Researcher: The target is peptidyl-tRNA hydrolase: MIKMVIVVRSDIKMGKGKIAAQVAHAAVTLVVSIINSNNLRWKEWLNEWLHQGQPKIIVKVNSLDEIISRAKKAETMNLPFSIIEDAGKTQLEPGTITCLGIGPAPENLVDSITGDLKLL

The starting design is a 67-residue minibinder: RIRIVTVRDLIRLLYEISNLDGLIERFARAADRAARSDDDDAIRELARVELELIRAVLDEDGIVDLN

This is the structural model for those sequences.
Amino acid sequence: MIKMVIVVRSDIKMGKGKIAAQVAHAAVTLVVSIINSNNLRWKEWLNEWLHQGQPKIIVKVNSLDEIISRAKKAETMNLPFSIIEDAGKTQLEPGTITCLGIGPAPENLVDSITGDLKLL
Amino acid sequence: RIRIVTVRDLIRLLYEISNLDGLIERFARAADRAARSDDDDAIRELARVELELIRAVLDEDGIVDLN
């Protein structure tokens, strides 16, 4: 019904603990963003998502361009989204974009953006 | 218009919007521990703290439907 999807970059090296941390940051960032918004519809979805047990789906893409493309689609659809930047403790430079969170939003809307992506 | 968020910005925002200092500190530490260790217990603790923090933030904001 209502779900949150986190899109993780698989083209950069991250251990499972790092991935978990980035996913957690993305989820909390979405919540904060919605609370600070004036969007009543997003707040209703957030409340429903909370009562459904905060369902989260983790999927992957293999490039930064895919992250940006999916974020722009979420923006066009007026869905909550957030992009997370890492502090650079991996093999890559500081400020590496690691993931994109979308939602919480109705499953059909989120699936139109991420439904073709493989599970992490 | 793409908004990119760092961990430091997120933590600052959490302090600004809530009075949950203890939970915020637990979340920040759990995330750091998980990121450094790949330890399943650390990952599980982070997931638990995240759920608690999200619920507490939404409860404080009054967005949770308790009726």
């Amino acid at each position: 019904m209502i779900k949150m999807v986190i899109v993780v970059r698989s083209d950069i090296k991250m251990g499972k603990g790092k991935i978990a941390a980035q996913v957690a940051h993305a989820a909390v960032t979405l919540v904060v963003s919605i609370i600070n918004s004036n969007n009543l519809r997003w707040k209703e979805w957030l409340n429903e998502w909370l009562h459904q047990g905060q369902p989260k789906i983790i999927v992957k893409v293999n490039s930064l361009d895919e992250i940006i493309s999916r974020a722009k689609k979420a923006e066009t659809m007026n869905l909550p989204f957030s992009i997370i930047e890492d502090a650079g403790k991996t093999q890559l430079e500081p400020g590496t974009i690691t993931c994109l969170g979308i939602g919480p939003a109705p499953e059909n809307l989120v699936d139109s953006i991420t439904g073709d992506l493989k599970l992490l | 218009r793409i908004r990119i968020v760092t961990v430091r910005d997120l933590i600052r925002l959490l302090y600004e919007i809530s009075n949950l200092d203890g939970l915020i500190e637990r979340f920040a530490r759990a995330a750091d521990r998980a990121a450094r260790s790949d330890d399943d217990d650390a990952i599980r603790e982070l997931a638990r703290v995240e759920l608690e923090l999200i619920r507490a933030v939404l409860d404080e904001d009054g967005i949770v439907d308790l009726n």

Where does it sit?

Modeller: Its three helices cover the target helix running from Lys16 to Asn36 and reach the region around target Leu50 and Gln54. A short binder strand pairs with the target strand at Ile83 and Glu85. Every structure and binding effect here is a computed prediction rather than a measurement. Each mutant is compared with the parent sequence, meaning the best design so far.

Researcher: Binder Thr6, in a loop, touches target Glu85, and Leu14, in helix 1, meets target Val28 and Val32. How do Thr6→Val and Leu14→Gln change affinity?

Modeller: They probably lower it greatly. No reliable bound arrangement emerges. Polar glutamine may suit the two valines poorly, though either replacement could be responsible.

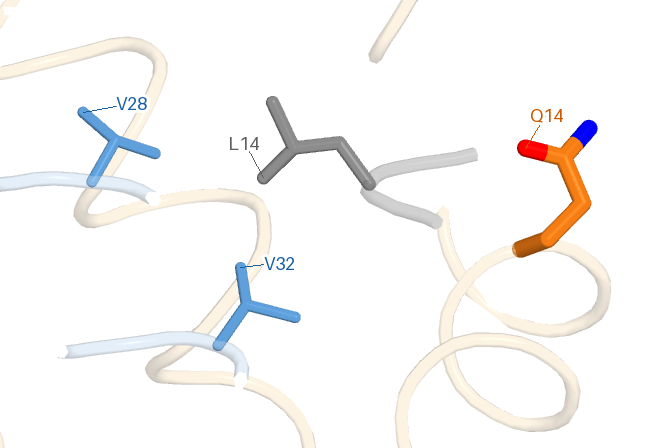
Leu14→Gln overlaid on the parent pose, with the old side chain gray, the new one orange, and target Val28 and Val32 blue. Each close-up shows one of several predicted models, with close polar atoms joined by dashes; some don't hold up in repeat predictions, and the text doesn't count them.

Researcher: Phe27, in binder helix 2, rests against target Ala24, His25 and Val28. Tell me whether Phe27→Leu leaves binding better or worse.

Modeller: Far worse, in the prediction, and the binder's placement becomes uncertain. Leucine is still hydrophobic, so the ring's size and shape seem to matter.

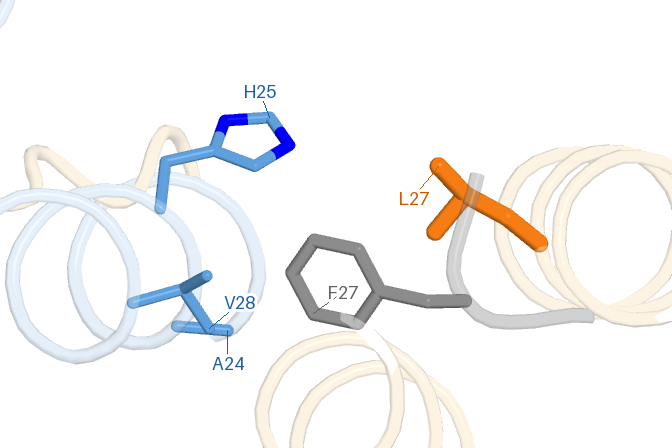
Phe27→Leu overlaid on the parent pose, beside target Ala24, His25 and Val28.

Researcher: In binder helix 3, Ile54 touches target Val28, Val31, Trp49 and Gln54, while Leu58 touches target Val31, Ile35, Leu46 and Leu50. Is the binder worse after Ile54→Gln and Leu58→Thr?

Modeller: Yes, it is predicted to bind far worse, with no dependable docking. Burying polar groups in this largely hydrophobic patch would likely cost them their hydrogen bonds to water.

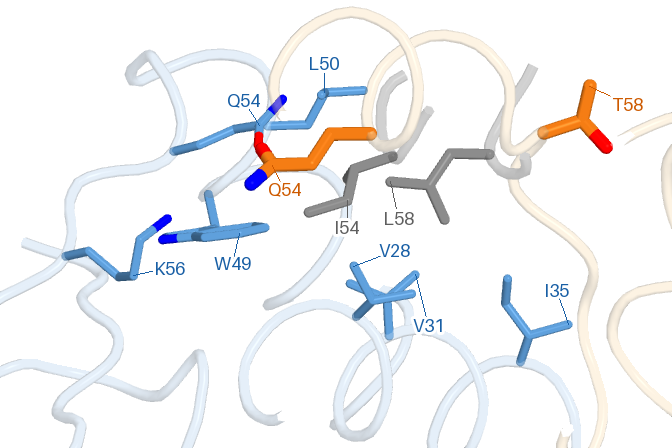
Ile54→Gln and Leu58→Thr overlaid on the parent pose, near target Val31, Ile35, Trp49 and Leu50.

Researcher: Binder loop residues Thr6 and Val64 touch target Glu85 and Leu50, respectively. What do Thr6→Glu and Val64→Ser do to affinity?

Modeller: They probably reduce it sharply, and the complex cannot be modelled with confidence. Repulsion from target Glu85 and a lost hydrophobic contact are both plausible causes.

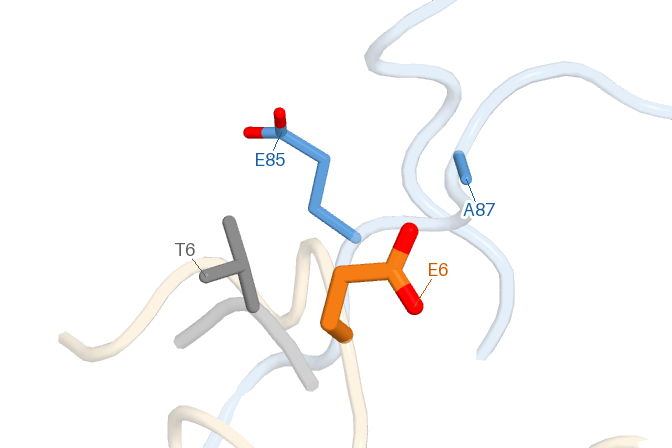
Thr6→Glu overlaid on the parent pose, near target Glu85 and Ala87.

Researcher: Ile43, in binder helix 3, meets target Lys16, Gly17 and Ala20, and Ile54 occupies the patch by target Val31. Do Ile43→Met and Ile54→Tyr leave binding better or worse?

Modeller: Far worse, as modelled, with no trustworthy placement. Tyrosine may crowd the patch, but methionine's share is unknown.

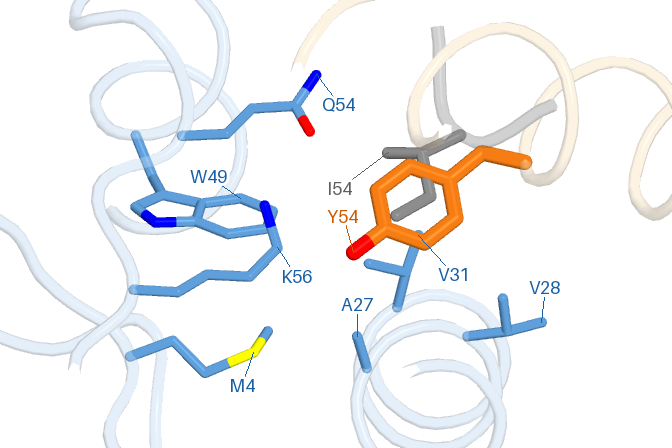
Ile54→Tyr among target Val28, Val31, Trp49 and Gln54.

Researcher: Leu51, in binder helix 3, lies against target Gln54. Is the binder worse after Leu51→Arg?

Modeller: No, it is predicted to bind far better. Arg51 keeps that contact and adds a backbone hydrogen bond to target Gln54. A long side chain with a polar tip may suit this polar loop better than leucine does. This mutant becomes the parent sequence.

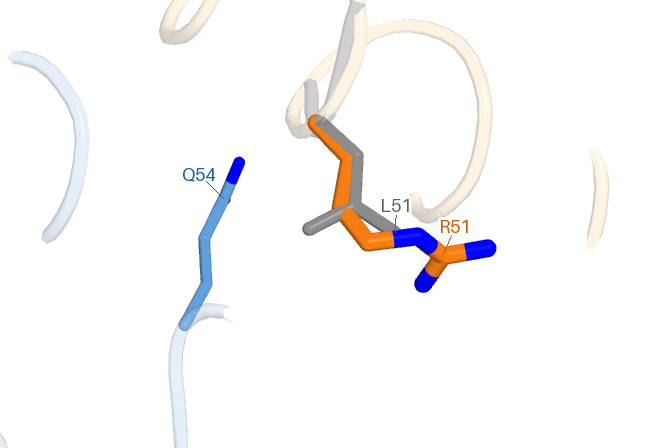
Leu51→Arg beside target Gln54.

Researcher: Arg3, in the binder strand, pairs backbones with target Ile83, and Ala35, in helix 2, touches target Lys18. How do Arg3→Tyr and Ala35→Gln change affinity?

Modeller: They probably leave it unchanged, so neither is kept. Tyr3 preserves the pairing, which uses no side-chain atoms. Gln35 adds a hydrogen bond to target Lys18, perhaps only replacing bonds to water.

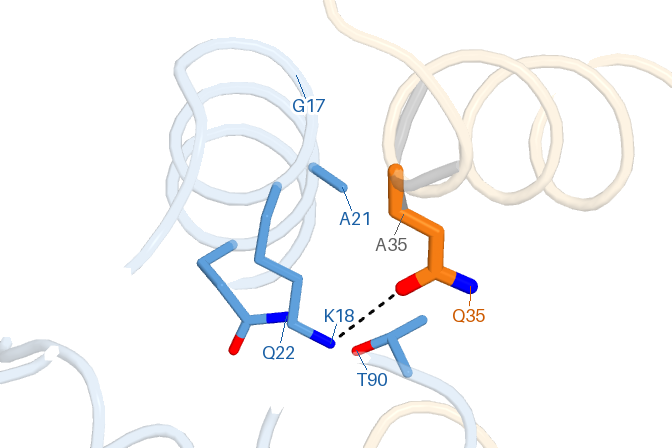
Ala35→Gln near target Lys18, Ala21 and Gln22.

Researcher: Leu10, in binder helix 1, contacts target His25, Val28 and Thr29, while Arg51 bonds to target Gln54. Is binding better or worse with Leu10→Trp and Arg51→Tyr?

Modeller: Predicted binding is far worse. Trp10 only grazes target Val32, Tyr51 touches target Gln54 without the hydrogen bond, and binder Asp61 leaves target Ile35. Tryptophan may be too bulky, though losing arginine could also matter.

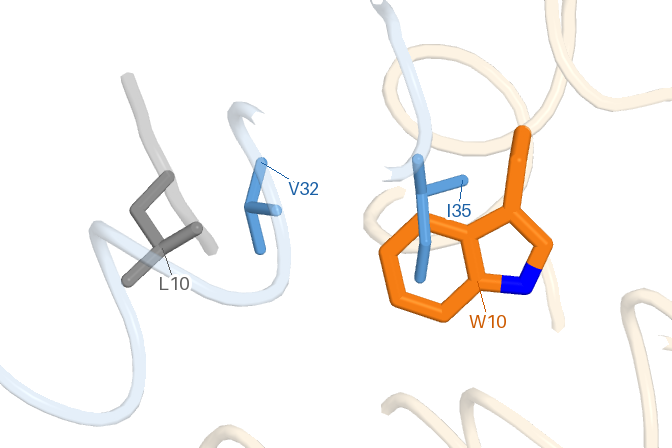
Leu10→Trp near target Val32 and Ile35, with the parent binder overlaid on the mutant pose.

Researcher: Binder Val7, in helix 1, touches target His25, and Asp61, in helix 3, touches target Ile35. Is the binder worse after Val7→Glu and Asp61→His?

Modeller: No, it is expected to bind better, and both replacements join Arg51 in the parent sequence. Each position keeps its partner, so the contacts do not explain the gain, and neither replacement can be credited alone.

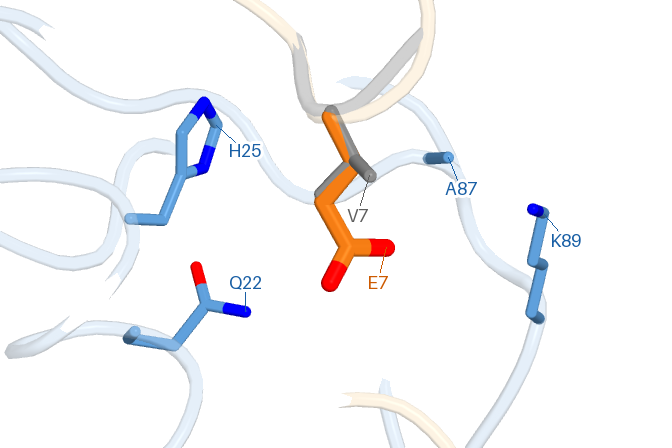
Val7→Glu near target Gln22, His25 and Lys89.

Researcher: Arg1, at the binder's tip, makes a backbone hydrogen bond to target Glu75. How does Arg1→Lys change affinity?

Modeller: Probably hardly at all, and the parent sequence stays. Lys1 only brushes target Glu75, suggesting that bond contributes little.

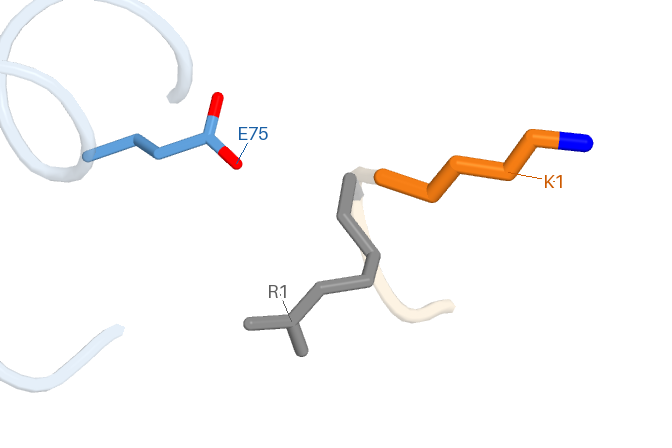
Arg1→Lys beside target Glu75.

Researcher: Binder Arg3 pairs with target Ile83, and Glu7 leans on target His25. Tell me whether the mutant with Arg3→Pro and Glu7→Gly holds the target more or less tightly than the parent sequence does.

Modeller: Neither; predicted binding is about equal, and the replacements are not retained. Pro3, lacking a backbone NH, loses the pairing. Gly7 scarcely reaches target His25 and Glu85, and binder Leu13 leaves target Val32. The contacts do not explain this tolerance.

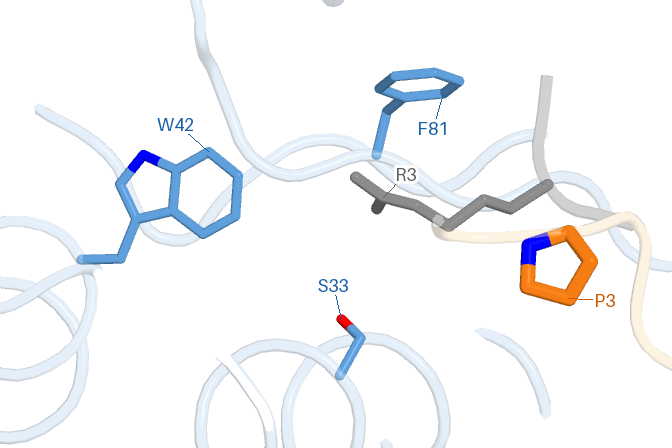
Arg3→Pro with target Ser33, Trp42 and Phe81.

Researcher: With binder Glu7 still against target His25, is the design a worse binder after Glu7→Phe?

Modeller: No, modelled binding is about the same, so Glu7 stays. Phe7 keeps the contact, and both it and binder Val5 gain backbone hydrogen bonds to target His25. Position 7 seems to accept very different side chains.

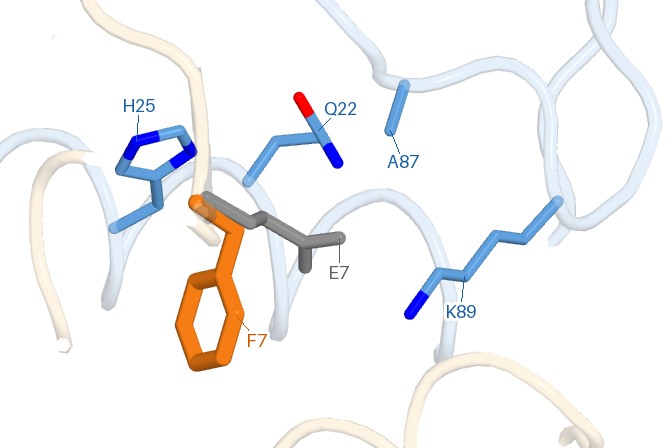
Glu7→Phe near target Gln22, His25 and Lys89.

Researcher: Binder loop residue Ile2 touches target Lys72, Phe81 and Ile83, beside Arg3's backbone pairing. How do Ile2→Thr and Arg3→Ala change affinity?

Modeller: They probably leave it unchanged, and are not carried forward. Thr2 has no lasting contact, and Ala3 just skims target Ser82 and Ile83. This end of the binder appears to add little.

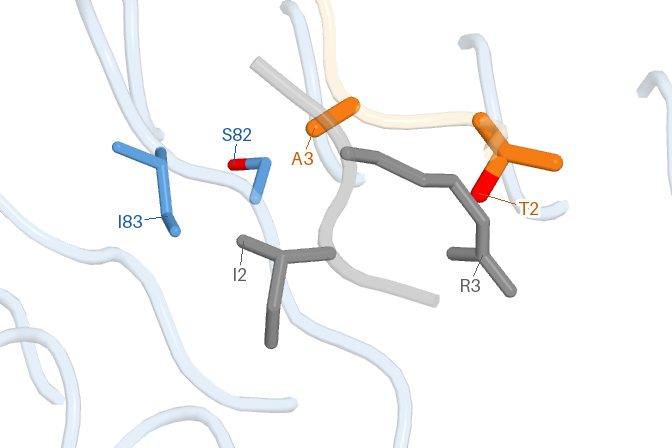
Ile2→Thr and Arg3→Ala near target Ser82 and Ile83, with the parent binder overlaid on the mutant pose.

Researcher: Arg48, in binder helix 3, has no consistent partner on the target. Is binding better or worse after Arg48→Gln?

Modeller: Neither; it looks about equal in the prediction, so Arg48 remains. Glutamine also stays clear of the target, which likely explains it.

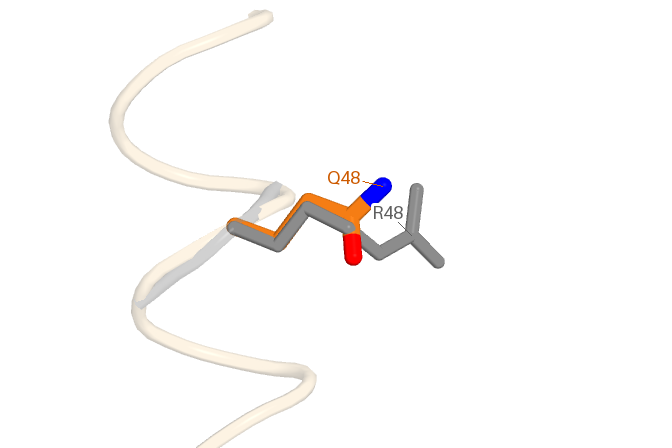
Arg48→Gln, with no target residue near enough to draw.

Researcher: Glu50, in binder helix 3, touches target Ala24 and forms a salt bridge with target Lys56. Is the binder worse after Glu50→Ile?

Modeller: No, it is predicted to bind about the same, and Glu50 stays. Ile50 contacts target Ala24 and Val28, while binder Phe27 loses target Ala24. New hydrophobic contact may offset the lost salt bridge.

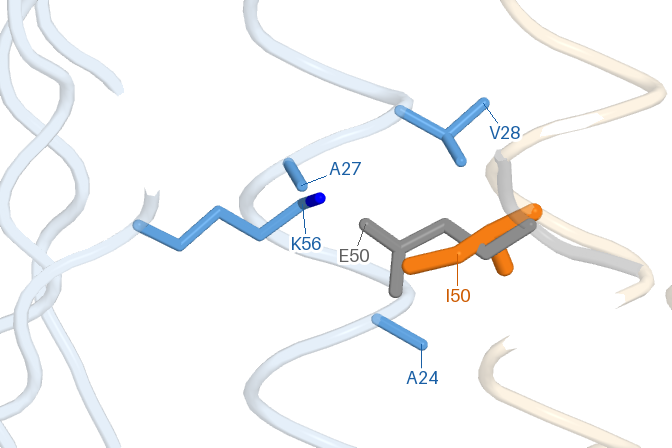
Glu50→Ile near target Ala24, Val28 and Lys56.

Researcher: Binder Ile54 sits among target Val28, Val31, Trp49 and Gln54, and its neighbour Arg55 touches target Leu50. How do Ile54→Asp and Arg55→Leu change affinity?

Modeller: They probably lower it. Asp54 keeps target Val31 and hydrogen-bonds to target Gln54, but loses the other partners. Leu55 hardly reaches target Leu50. Binder Val57 gains target Ile35, while Arg51 loses a hydrogen bond that the parent makes to the backbone of target Gly53. A charge in the hydrophobic patch plausibly contributes to the decline.

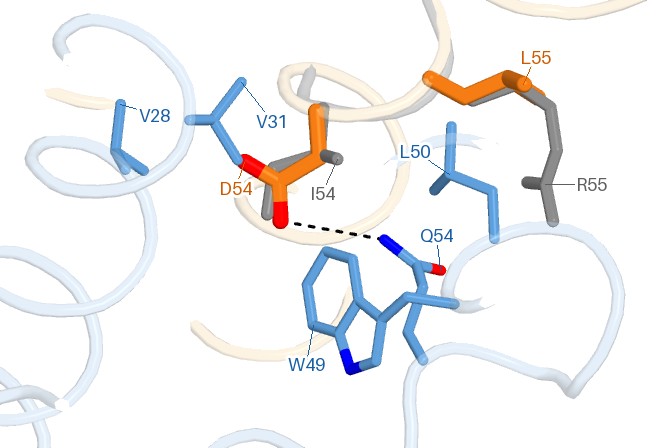
Ile54→Asp and Arg55→Leu near target Val31, Trp49, Leu50 and Gln54.

Researcher: Binder Leu53 touches target Val28, next to Ile54 in that same patch. Do Leu53→Phe and Ile54→Tyr leave binding better or worse?

Modeller: Far worse, by prediction. Phe53 meets target Val28 and Val31, and Tyr54 trades target Val28 for Leu50. Binder Val57 gains target Ile35, Leu58 exchanges target Ile35 for His51, and binder Arg51 loses target Gly53 and Gln54. The two rings may push helix 3 out of position.

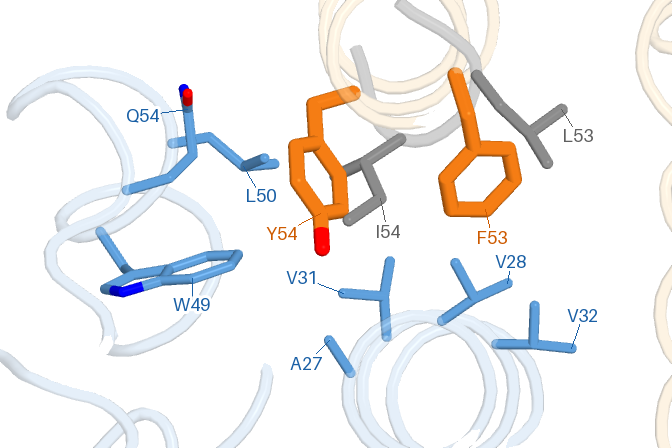
Leu53→Phe and Ile54→Tyr among target Val28, Val31, Trp49 and Leu50.

Researcher: Which design ranks best overall?

Modeller: The one carrying Val7→Glu, Leu51→Arg and Asp61→His. It has a confidently modelled interface and is predicted to bind far better than the start: RIRIVTERDLIRLLYEISNLDGLIERFARAADRAARSDDDDAIRELARVERELIRAVLDEHGIVDLN

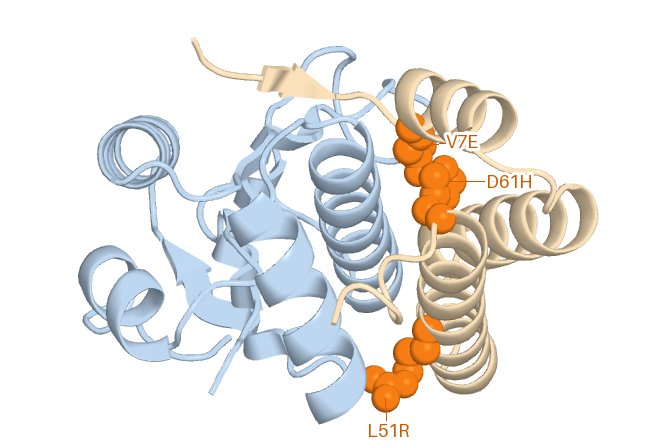
The final complex, with the target pale blue, the binder pale orange, and the side chains from Val7→Glu, Leu51→Arg and Asp61→His as orange spheres.

Researcher: What does this target want from a binder?

Modeller: The predictions favor a closely fitted hydrophobic face over target Val28, Val31, Val32 and Ile35. The binder supplies an aromatic ring at 27 and aliphatic side chains at 10, 14, 54 and 58, though the evidence for those four comes from double replacements. At the edge, the predictions favor Arg51 beside the target's Gly53 and Gln54 loop, and Glu7 with His61 as a pair, while binder Val5 pairs with the target strand. Binder positions 1 to 3, 7, 35, 48 and 50 tolerate the replacements tried. The predictions argue against shrinking Phe27, or placing polar, charged or bulky aromatic side chains at the aliphatic core positions, especially binder position 54.